The target is a cyclic nucleotide-binding domain-containing protein from Motilibacter, and the sequence here may be just one domain of it. Its site combines a stretch of strands with neighbouring loops and helices, offering hydrophobic patches, exposed backbone and charged side chains.

Target sequence: MDGGLQRAVWEPLRALRRRVAGPRADRDRVDLLRGLPGLGCLPDAELERLALLLQPHVVHGGEDVIRQGEPGSAYWIVSEGAVDVLIDGEVVSTLGPGWGFGDLALRGGIPRSATVTAHGPATLYALDGEHYLAALGEDAQG

Starting minibinder, 79 residues: QEFDELLKEFMKRIKELIEKESSKEEFEKYYEEMLEILKKFGFSDEEILELVKELLKFLKKLKKSGNSDLVNMFVSFLI

In silico complex, binder last:
């Protein structure tokens, strides 16, 4: 660990390790899931399993996360930043951290009812619709 | 017709829940009821999307009268 050469090697690797694995990300993801309708009622073991299935997405302002009329394939959760909800190009609401969306397309089996666009830089998690529906005890037939 | 009457009923109930500052659990429960109703009556995808669009526009109007967190909760359910 110590010494100039070993320290120089360890500093870049430590930074990479922190970026990839950060222990707070795992707890933060479980806490996000616990705050959601439906999923939040699951036992801790199931929440921990689902947290490992969350896929992080870092988006720029103006990027579409879901588009009105498209098929739904994932449930989304805002972790950082905010997203705008649009109907026919018009903003109807803005959602911040802790809000999830996409349930209707998955459980209702219909196309996306709105466009969701990053309001600025944002971090979201995607949970594959197949995993989402299975966790709620529903078939992925939508 | 059933679509128009159902839309009016959904709007009425959502407005009541928002104005009463109902709990998160009451909102979740009503959303589940709405889903069951939609599945039971077998509306086409186009009909359900039009109904949801009208509900989201309605929720936007309610947001200007206050209770923005409660409005956002129902918006999050419908998308």
């Amino acid at each position: 660990m110590d010494g100039g050469l070993q320290r120089a090697v360890w500093e870049p690797l430590r930074a990479l390790r922190r970026r990839v694995a950060g222990p707070r990300a795992d707890r933060d993801r479980v806490d996000l899931l616990r705050g959601l309708p439906g999923l939040g009622c699951l036992p801790d073991a199931e929440l921990e399993r689902l947290a490992l299935l969350l896929q992080p997405h870092v988006v720029h302002g103006g990027e579409d996360v879901i588009r009105q009329g498209e098929p739904g394939s994932a449930y989304w959760i805002v972790s950082e930043g905010a997203v705008d909800v649009l109907i026919d190009g018009e903003v109807v609401s803005t959602l911040g951290p802790g809000w999830g969306f996409g349930d209707l397309a998955l459980r209702g089996g219909i196309p996306r009812s709105a466009t969701v666009t990053a309001h600025g830089p944002a971090t979201l998690y995607a949970l594959d619709g197949e995993h989402y529906l299975a966790a709620l005890g529903e078939d992925a037939q939508g | 017709q059933e679509f128009d009457e159902l839309l009016k009923e959904f709007m009425k109930r959502i407005k009541e829940l928002i104005e009463k500052e109902s709990s998160k659990e009451e909102f979740e429960k009503y959303y589940e009821e709405m889903l069951e109703i939609l599945k039971k009556f077998g509306f086409s995808d186009e009909e359900i999307l039009e109904l949801v669009k009208e509900l989201l526009k309605f929720l936007k109007k309610l947001k200007k009268s206050g209770n923005s967190d409660l409005v956002n909760m129902f918006v999050s359910f419908l998308i």

All structures and outcomes described here are computed predictions, and none comes from an experiment. Each round mutates the reference, meaning the best design so far, and is compared with it. Target residues are always labelled as such, and all others belong to the binder.

## Round 1: N72D+F77M

Q: In binder helix 4, N72 hydrogen-bonds to target S93 and rests against target L95 and W99, while F77 touches target P37. Does N72D+F77M improve recognition of the target?

A: No, predicted recognition is about the same, and the starting design remains the reference. Both new residues keep the old partners, which may explain the tolerance, although K60 loses its salt bridge to target E90.

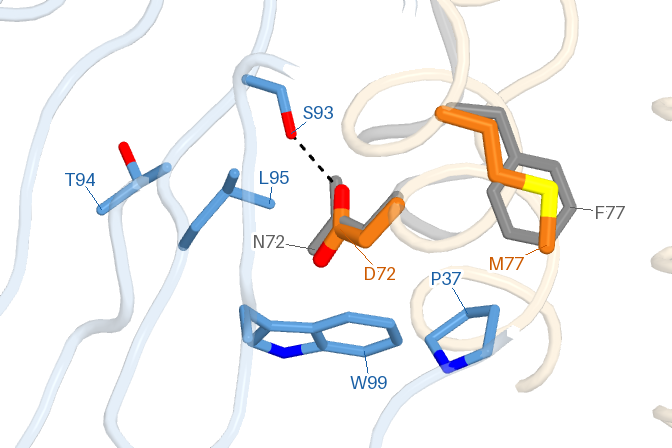
N72D+F77M near target P37, S93, L95 and W99, with old side chains gray, new ones orange and target residues blue. In every panel, a dashed line is a polar contact in that particular model; the text goes by what most predictions agree on, which may be fewer bonds.

## Round 2: E28D+L49T+L56A

Q: E28 in helix 2 touches target P37. In helix 3, L49 lies against target I110, P111 and S113, and L56 against target I87. Does E28D+L49T+L56A help or hurt binding?

A: It hurts: predicted binding drops, and the reference stays. The shorter side chains only graze target P37, I110 and I87, respectively. Lost reach is a likely cause, though no single mutation can be blamed.

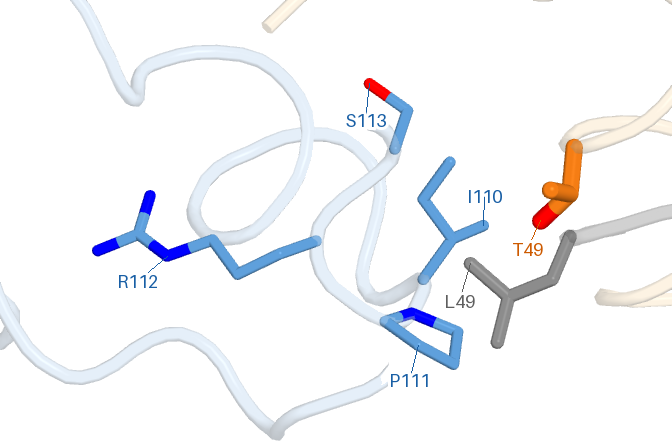
L49T beside target I110, P111, R112 and S113.

## Round 3: K29R+L56M

Q: K29 in helix 2 has no lasting target contact, and L56 touches target I87. Does K29R+L56M improve affinity?

A: Yes, predicted affinity improves, and this becomes the reference. R29 still has no steady partner, and M56 keeps target I87. Elsewhere, S76 engages target G100, F101 and G102, while V52 and I79 give up some contacts. Flexible methionine may let the binder settle differently, but neither mutation is tested alone.

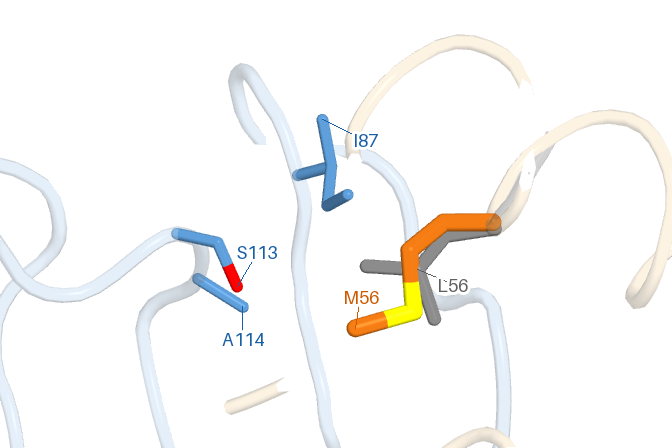
L56M with target I87, S113 and A114.

## Round 4: V52Y+M73A+L78V

Q: V52 in helix 3 touches target S113. In helix 4, M73 meets target P37 and W99, and the L78 backbone hydrogen-bonds to target S113. What does V52Y+M73A+L78V do to the strength of the complex?

A: It greatly weakens the modelled complex and is discarded. Y52 meets target L104, A73 retains only target W99, and V78 keeps the backbone bond. S76 loses its hold on target G100 through G102. Bulky tyrosine may displace the binder, or valine, a poorer helix former than leucine, may disturb helix 4.

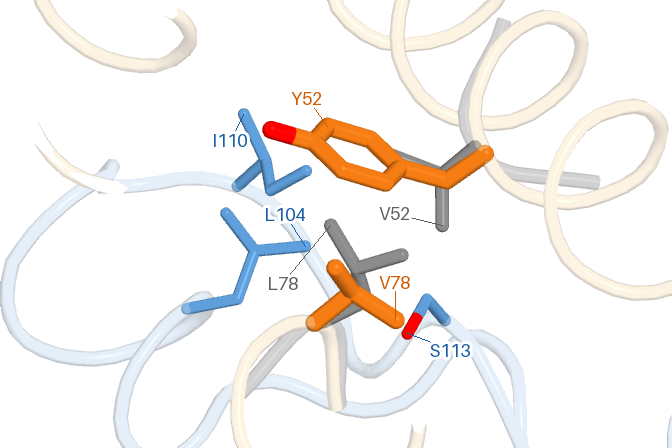
V52Y+L78V near target L104, I110 and S113.

## Round 5: L35F+D45E

Q: L35 in helix 2 leans on target R107, and D45 in helix 3 on target P111. Does L35F+D45E do anything to binding at all?

A: Not really; it is predicted to be neutral, so the reference stands. F35 adds target L104 and G108 to its contacts, and E45 stays on target P111. Touching more of the target does not necessarily bring a gain.

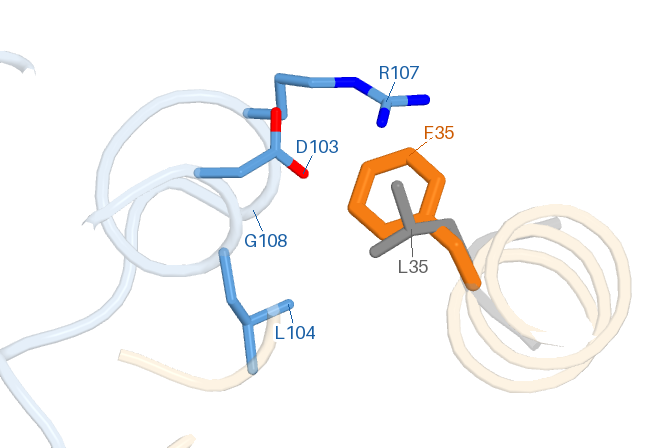
L35F among target D103, L104, R107 and G108.

## Round 6: M73L+L78M

Q: M73 touches target P37 and W99, and L78 bonds through its backbone to target S113. Does M73L+L78M confer better recognition?

A: No, computed recognition is essentially unaffected, and neither mutation is kept. L73 holds target W99 but leaves target P37, while M78 preserves the backbone bond. Both positions appear to accept another helix-friendly hydrophobic residue of similar size.

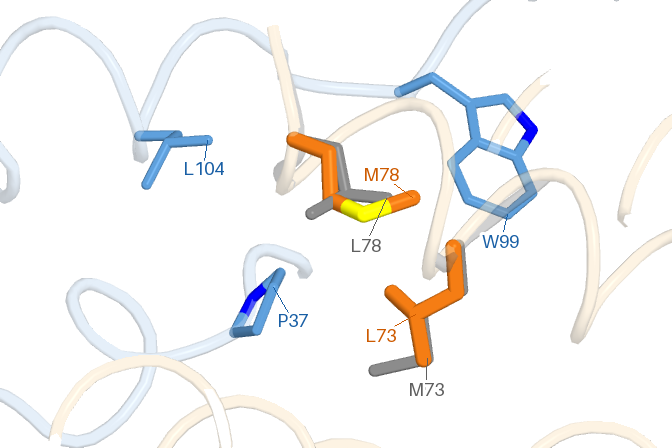
M73L+L78M with target P37, W99 and L104.

## Round 7: E28H+Y31V

Q: In helix 2, E28 touches target P37, while Y31 lies against target D103 and hydrogen-bonds to it. Is E28H+Y31V good or bad for binding?

A: Bad: predicted binding drops, and the reference is unchanged. H28 keeps target P37 and bonds to target D103, but V31 merely brushes target L104. The histidine bond apparently cannot make up for losing tyrosine's ring and hydroxyl, although contacts also shift elsewhere.

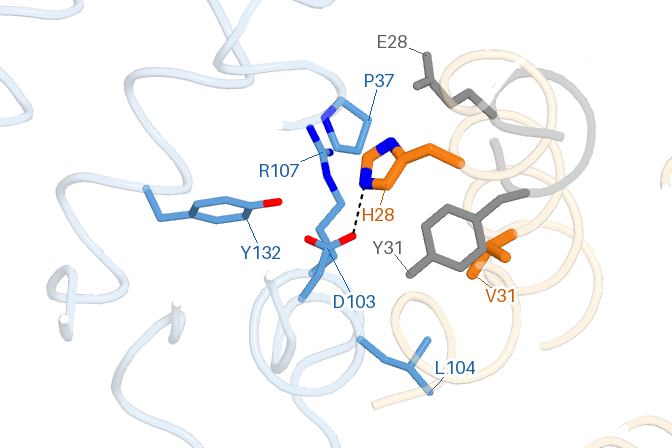
E28H+Y31V near target P37, D103, L104 and R107.

## Round 8: Y31E+K63Y+F77M

Q: Y31 bonds to target D103, and K63 in helix 3 to target S93. F77 touches target P37 and shares a backbone hydrogen bond with target L104. Does Y31E+K63Y+F77M raise affinity?

A: No, predicted affinity falls sharply, and the set is dropped. Y63 meets target S93 and bonds to the backbone of target T94, but E31 and M77 hardly reach the target. E32 also loses its salt bridge to target R107. One plausible cause is repulsion between E31 and the acidic target D103.

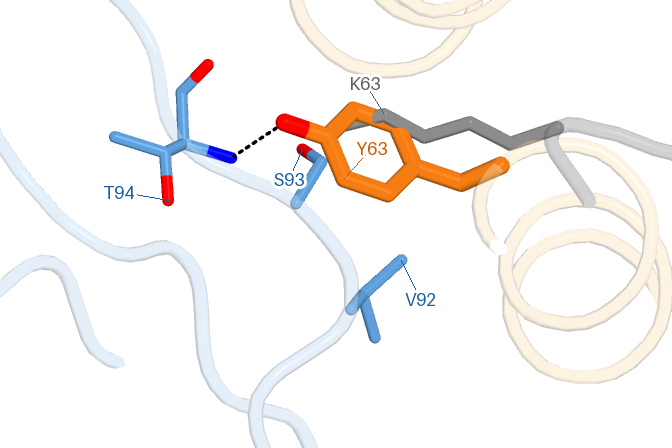
K63Y beside target V92, S93 and T94.

## Round 9: S22A+V75I+F77M

Q: Loop residue S22 has no steady target partner. V75 in helix 4 sits against target V85 and S93, and F77 meets target P37 and L104. How does S22A+V75I+F77M affect the strength of the complex?

A: It strengthens the modelled complex, and all three mutations join the reference. A22 remains unengaged, I75 keeps the same partners, and M77 adds target D103. K24 now bonds to the backbone of target G35, and F27 reaches target P37. The larger isoleucine may fill its space better, but the credit cannot be assigned, and F77M brings no gain in its earlier combinations.

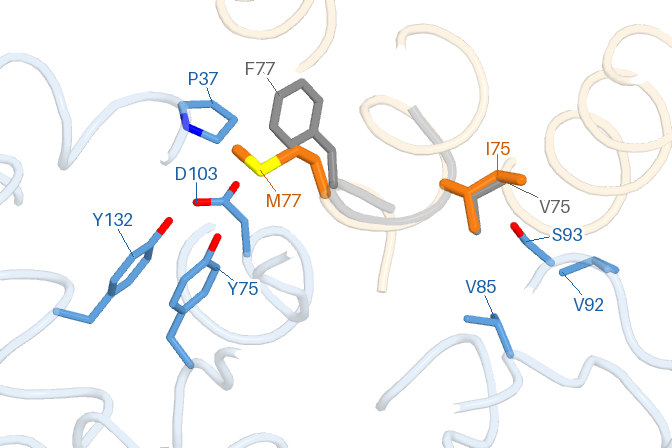
V75I+F77M with target P37, V85, S93 and D103.

## Round 10: K24E+D45E+S76R

Q: K24 in helix 2 bonds to the backbone of target G35 and L36 and touches target P37. D45 meets target I110 and P111. S76 bonds to the backbone of target G100 and G102 and touches target F101. Does K24E+D45E+S76R change binding at all?

A: Yes, predicted binding is much weaker, so the reference stays. E24 loses the backbone bonds, E45 keeps its partners, and R76 turns to target P37, L95 and W99. Since D45E is tolerated in round 5, suspicion falls on the others: glutamate cannot donate lysine's hydrogen bonds, and arginine is probably too large for serine's place.

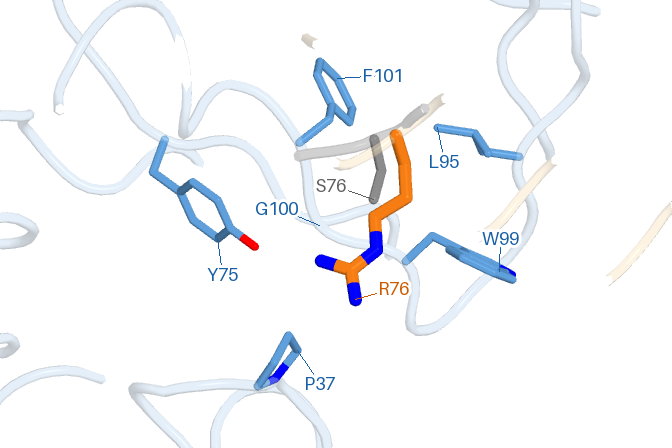
S76R among target P37, L95, W99, G100 and F101.

## Round 11: K24R+K57R+D69E

Q: K24 engages target G35 through P37, K57 in helix 3 has no stable contact, and D69 in helix 4 skims target W99. Does K24R+K57R+D69E improve recognition?

A: No, predicted recognition holds steady, and the reference is retained. R24 keeps the backbone bonds, R57 forms a salt bridge with target D88, and E69 settles against target W99. The added contacts may be too exposed to water to contribute much.

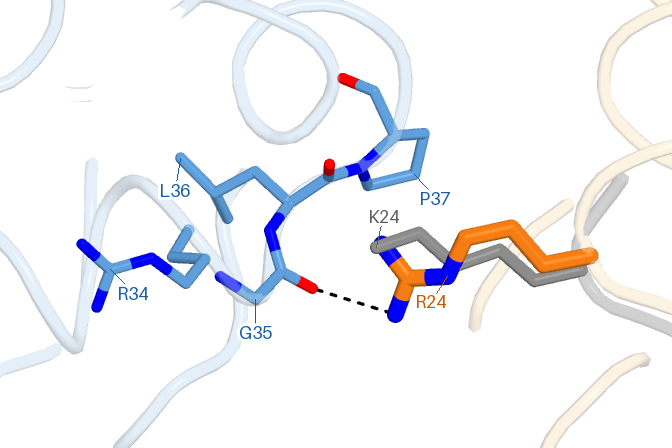
K24R beside target R34, G35, L36 and P37.

## Round 12: K24N+L35K+K53E

Q: K24 holds target G35 through P37, and L35 touches target R107. K53 in helix 3 lies along target I87 and forms a salt bridge with target D88. Is K24N+L35K+K53E a help or a hindrance to binding?

A: A hindrance: computed binding drops, and nothing carries forward. N24 loses steady contact. K35 pairs with target D103 and touches target L104 but sits near the positive target R107, while E53 keeps target I87 but faces the negative target D88. Shorter reach and like-charge repulsion probably outweigh the new salt bridge.

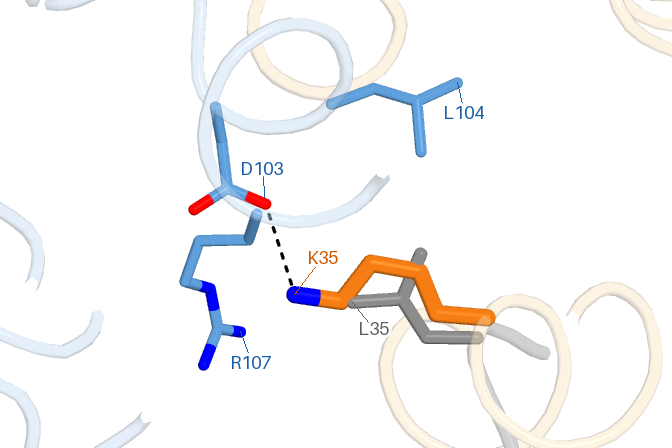
L35K with target D103, L104 and R107.

## Round 13: K24R+K60R+L78V

Q: K24 bonds to target G35 and L36, and the L78 backbone to target S113. K60 in helix 3 bonds to the backbone of target V91 and touches target V92. Does affinity improve with K24R+K60R+L78V?

A: No, predicted affinity drops steeply, and the reference stands. R24 still bonds to target G35, R60 trades its backbone bond for a salt bridge with target E90, and V78 keeps its bond. F27, I75 and M77 lose contact with target P37, V85 and D103, respectively. L78V also features in round 4's large loss, suggesting that valine distorts this helix end, though K60R may contribute.

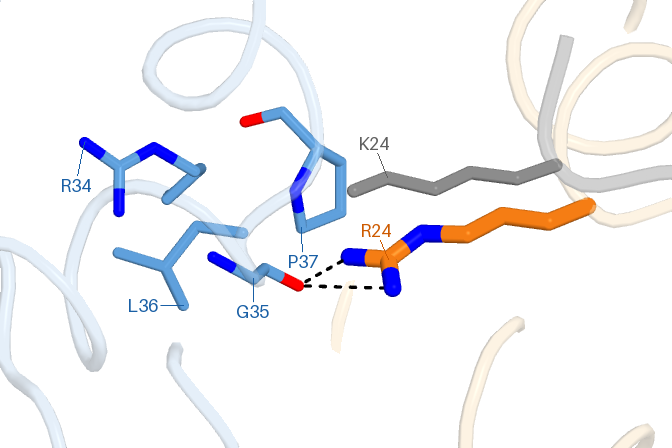
K24R near target R34, G35, L36 and P37.

## Round 14: K24R+V71A

Q: K24 contacts target G35 through P37, whereas V71 in helix 4 has no consistent target contact. What does K24R+V71A do to the strength of the complex?

A: Nothing notable is predicted, and the reference stays. R24 bonds to the backbone of target G35 and L36, and A71 remains unengaged. Arginine again seems a workable substitute, which points to the other mutations as the cause of round 13's loss.

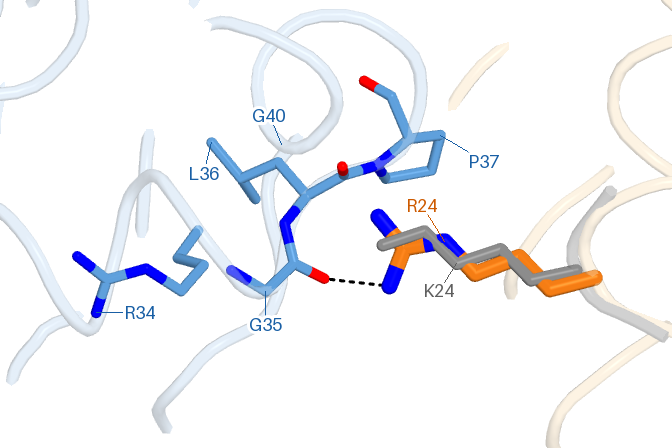
K24R with target R34, G35, L36, P37 and G40.

## Round 15: Y31H+K60N

Q: Y31 both bonds to and rests against target D103, and K60 engages target V91 and V92. Does Y31H+K60N have any effect on binding?

A: Yes, it greatly weakens predicted binding and is not kept. H31 preserves the hydrogen bond without the close packing, and N60 only grazes target V92. K24, F27 and I75 lose contacts, and E32 comes near the like-charged target E138. The smaller residues may loosen the fit across the site, though their effects cannot be separated.

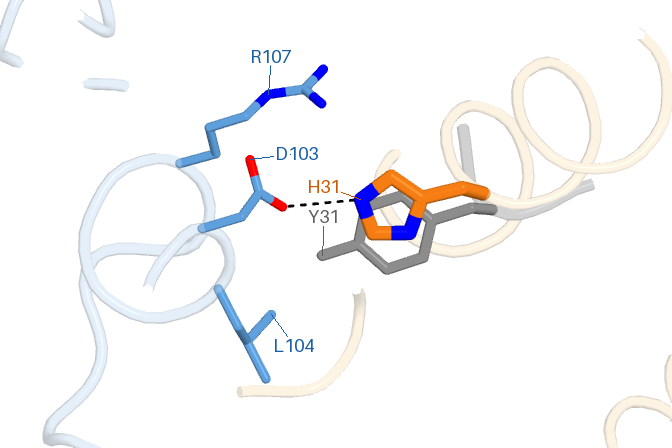
Y31H beside target D103, L104 and R107.

## Round 16: L49N+M56L+M73L

Q: L49 touches target P111 and S113, M56 target I87, and M73 target P37 and W99. Does L49N+M56L+M73L confer improved recognition?

A: No, predicted recognition worsens, and the reference remains. N49 only skims target I110 through S113, L56 keeps target I87, and L73 keeps target W99. S76 loses target G100 and F101, contacts that first appear alongside M56. With M73L tolerated in round 6, lost hydrophobic contact at 49 and the reversal at 56 are the likelier causes.

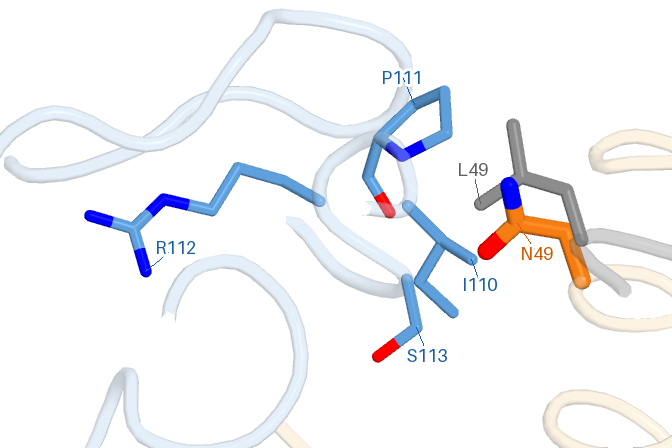
L49N near target I110, P111, R112 and S113.

## What the predictions favor

The best design overall comes from round 9. It carries S22A+K29R+L56M+V75I+F77M, has a confidently modelled interface, and is predicted to bind better than the start.

Final sequence: QEFDELLKEFMKRIKELIEKEASKEEFERYYEEMLEILKKFGFSDEEILELVKELMKFLKKLKKSGNSDLVNMFISMLI

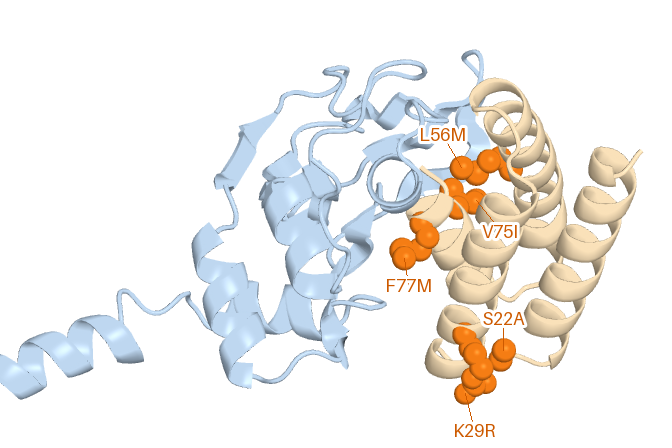
The whole final complex, with the target pale blue, the binder pale orange and side chains that differ from the start as orange spheres.

Because every round combines mutations, preferences at single positions are inferences. In helix 2, the predictions favor a long hydrogen-bond donor, lysine or arginine, at 24 for the backbone of target G35 and L36, and tyrosine at 31 for target D103. In helix 3, they favor leucine at 49 against the loop around target P111, a positive residue at 53 beside target D88, methionine at 56 on target I87, and lysine at 60 along target V91 and V92.

In helix 4, they favor small, polar serine at 76 against target G100 through G102, surrounded by hydrophobic residues: isoleucine at 75, methionine at 77, and leucine or methionine at 73 and 78. They disfavor combinations that put acids at 24, 31 or 53, shorten the side chains at 31, 49 or 60, add bulk at 52 or 76, or place valine at 78.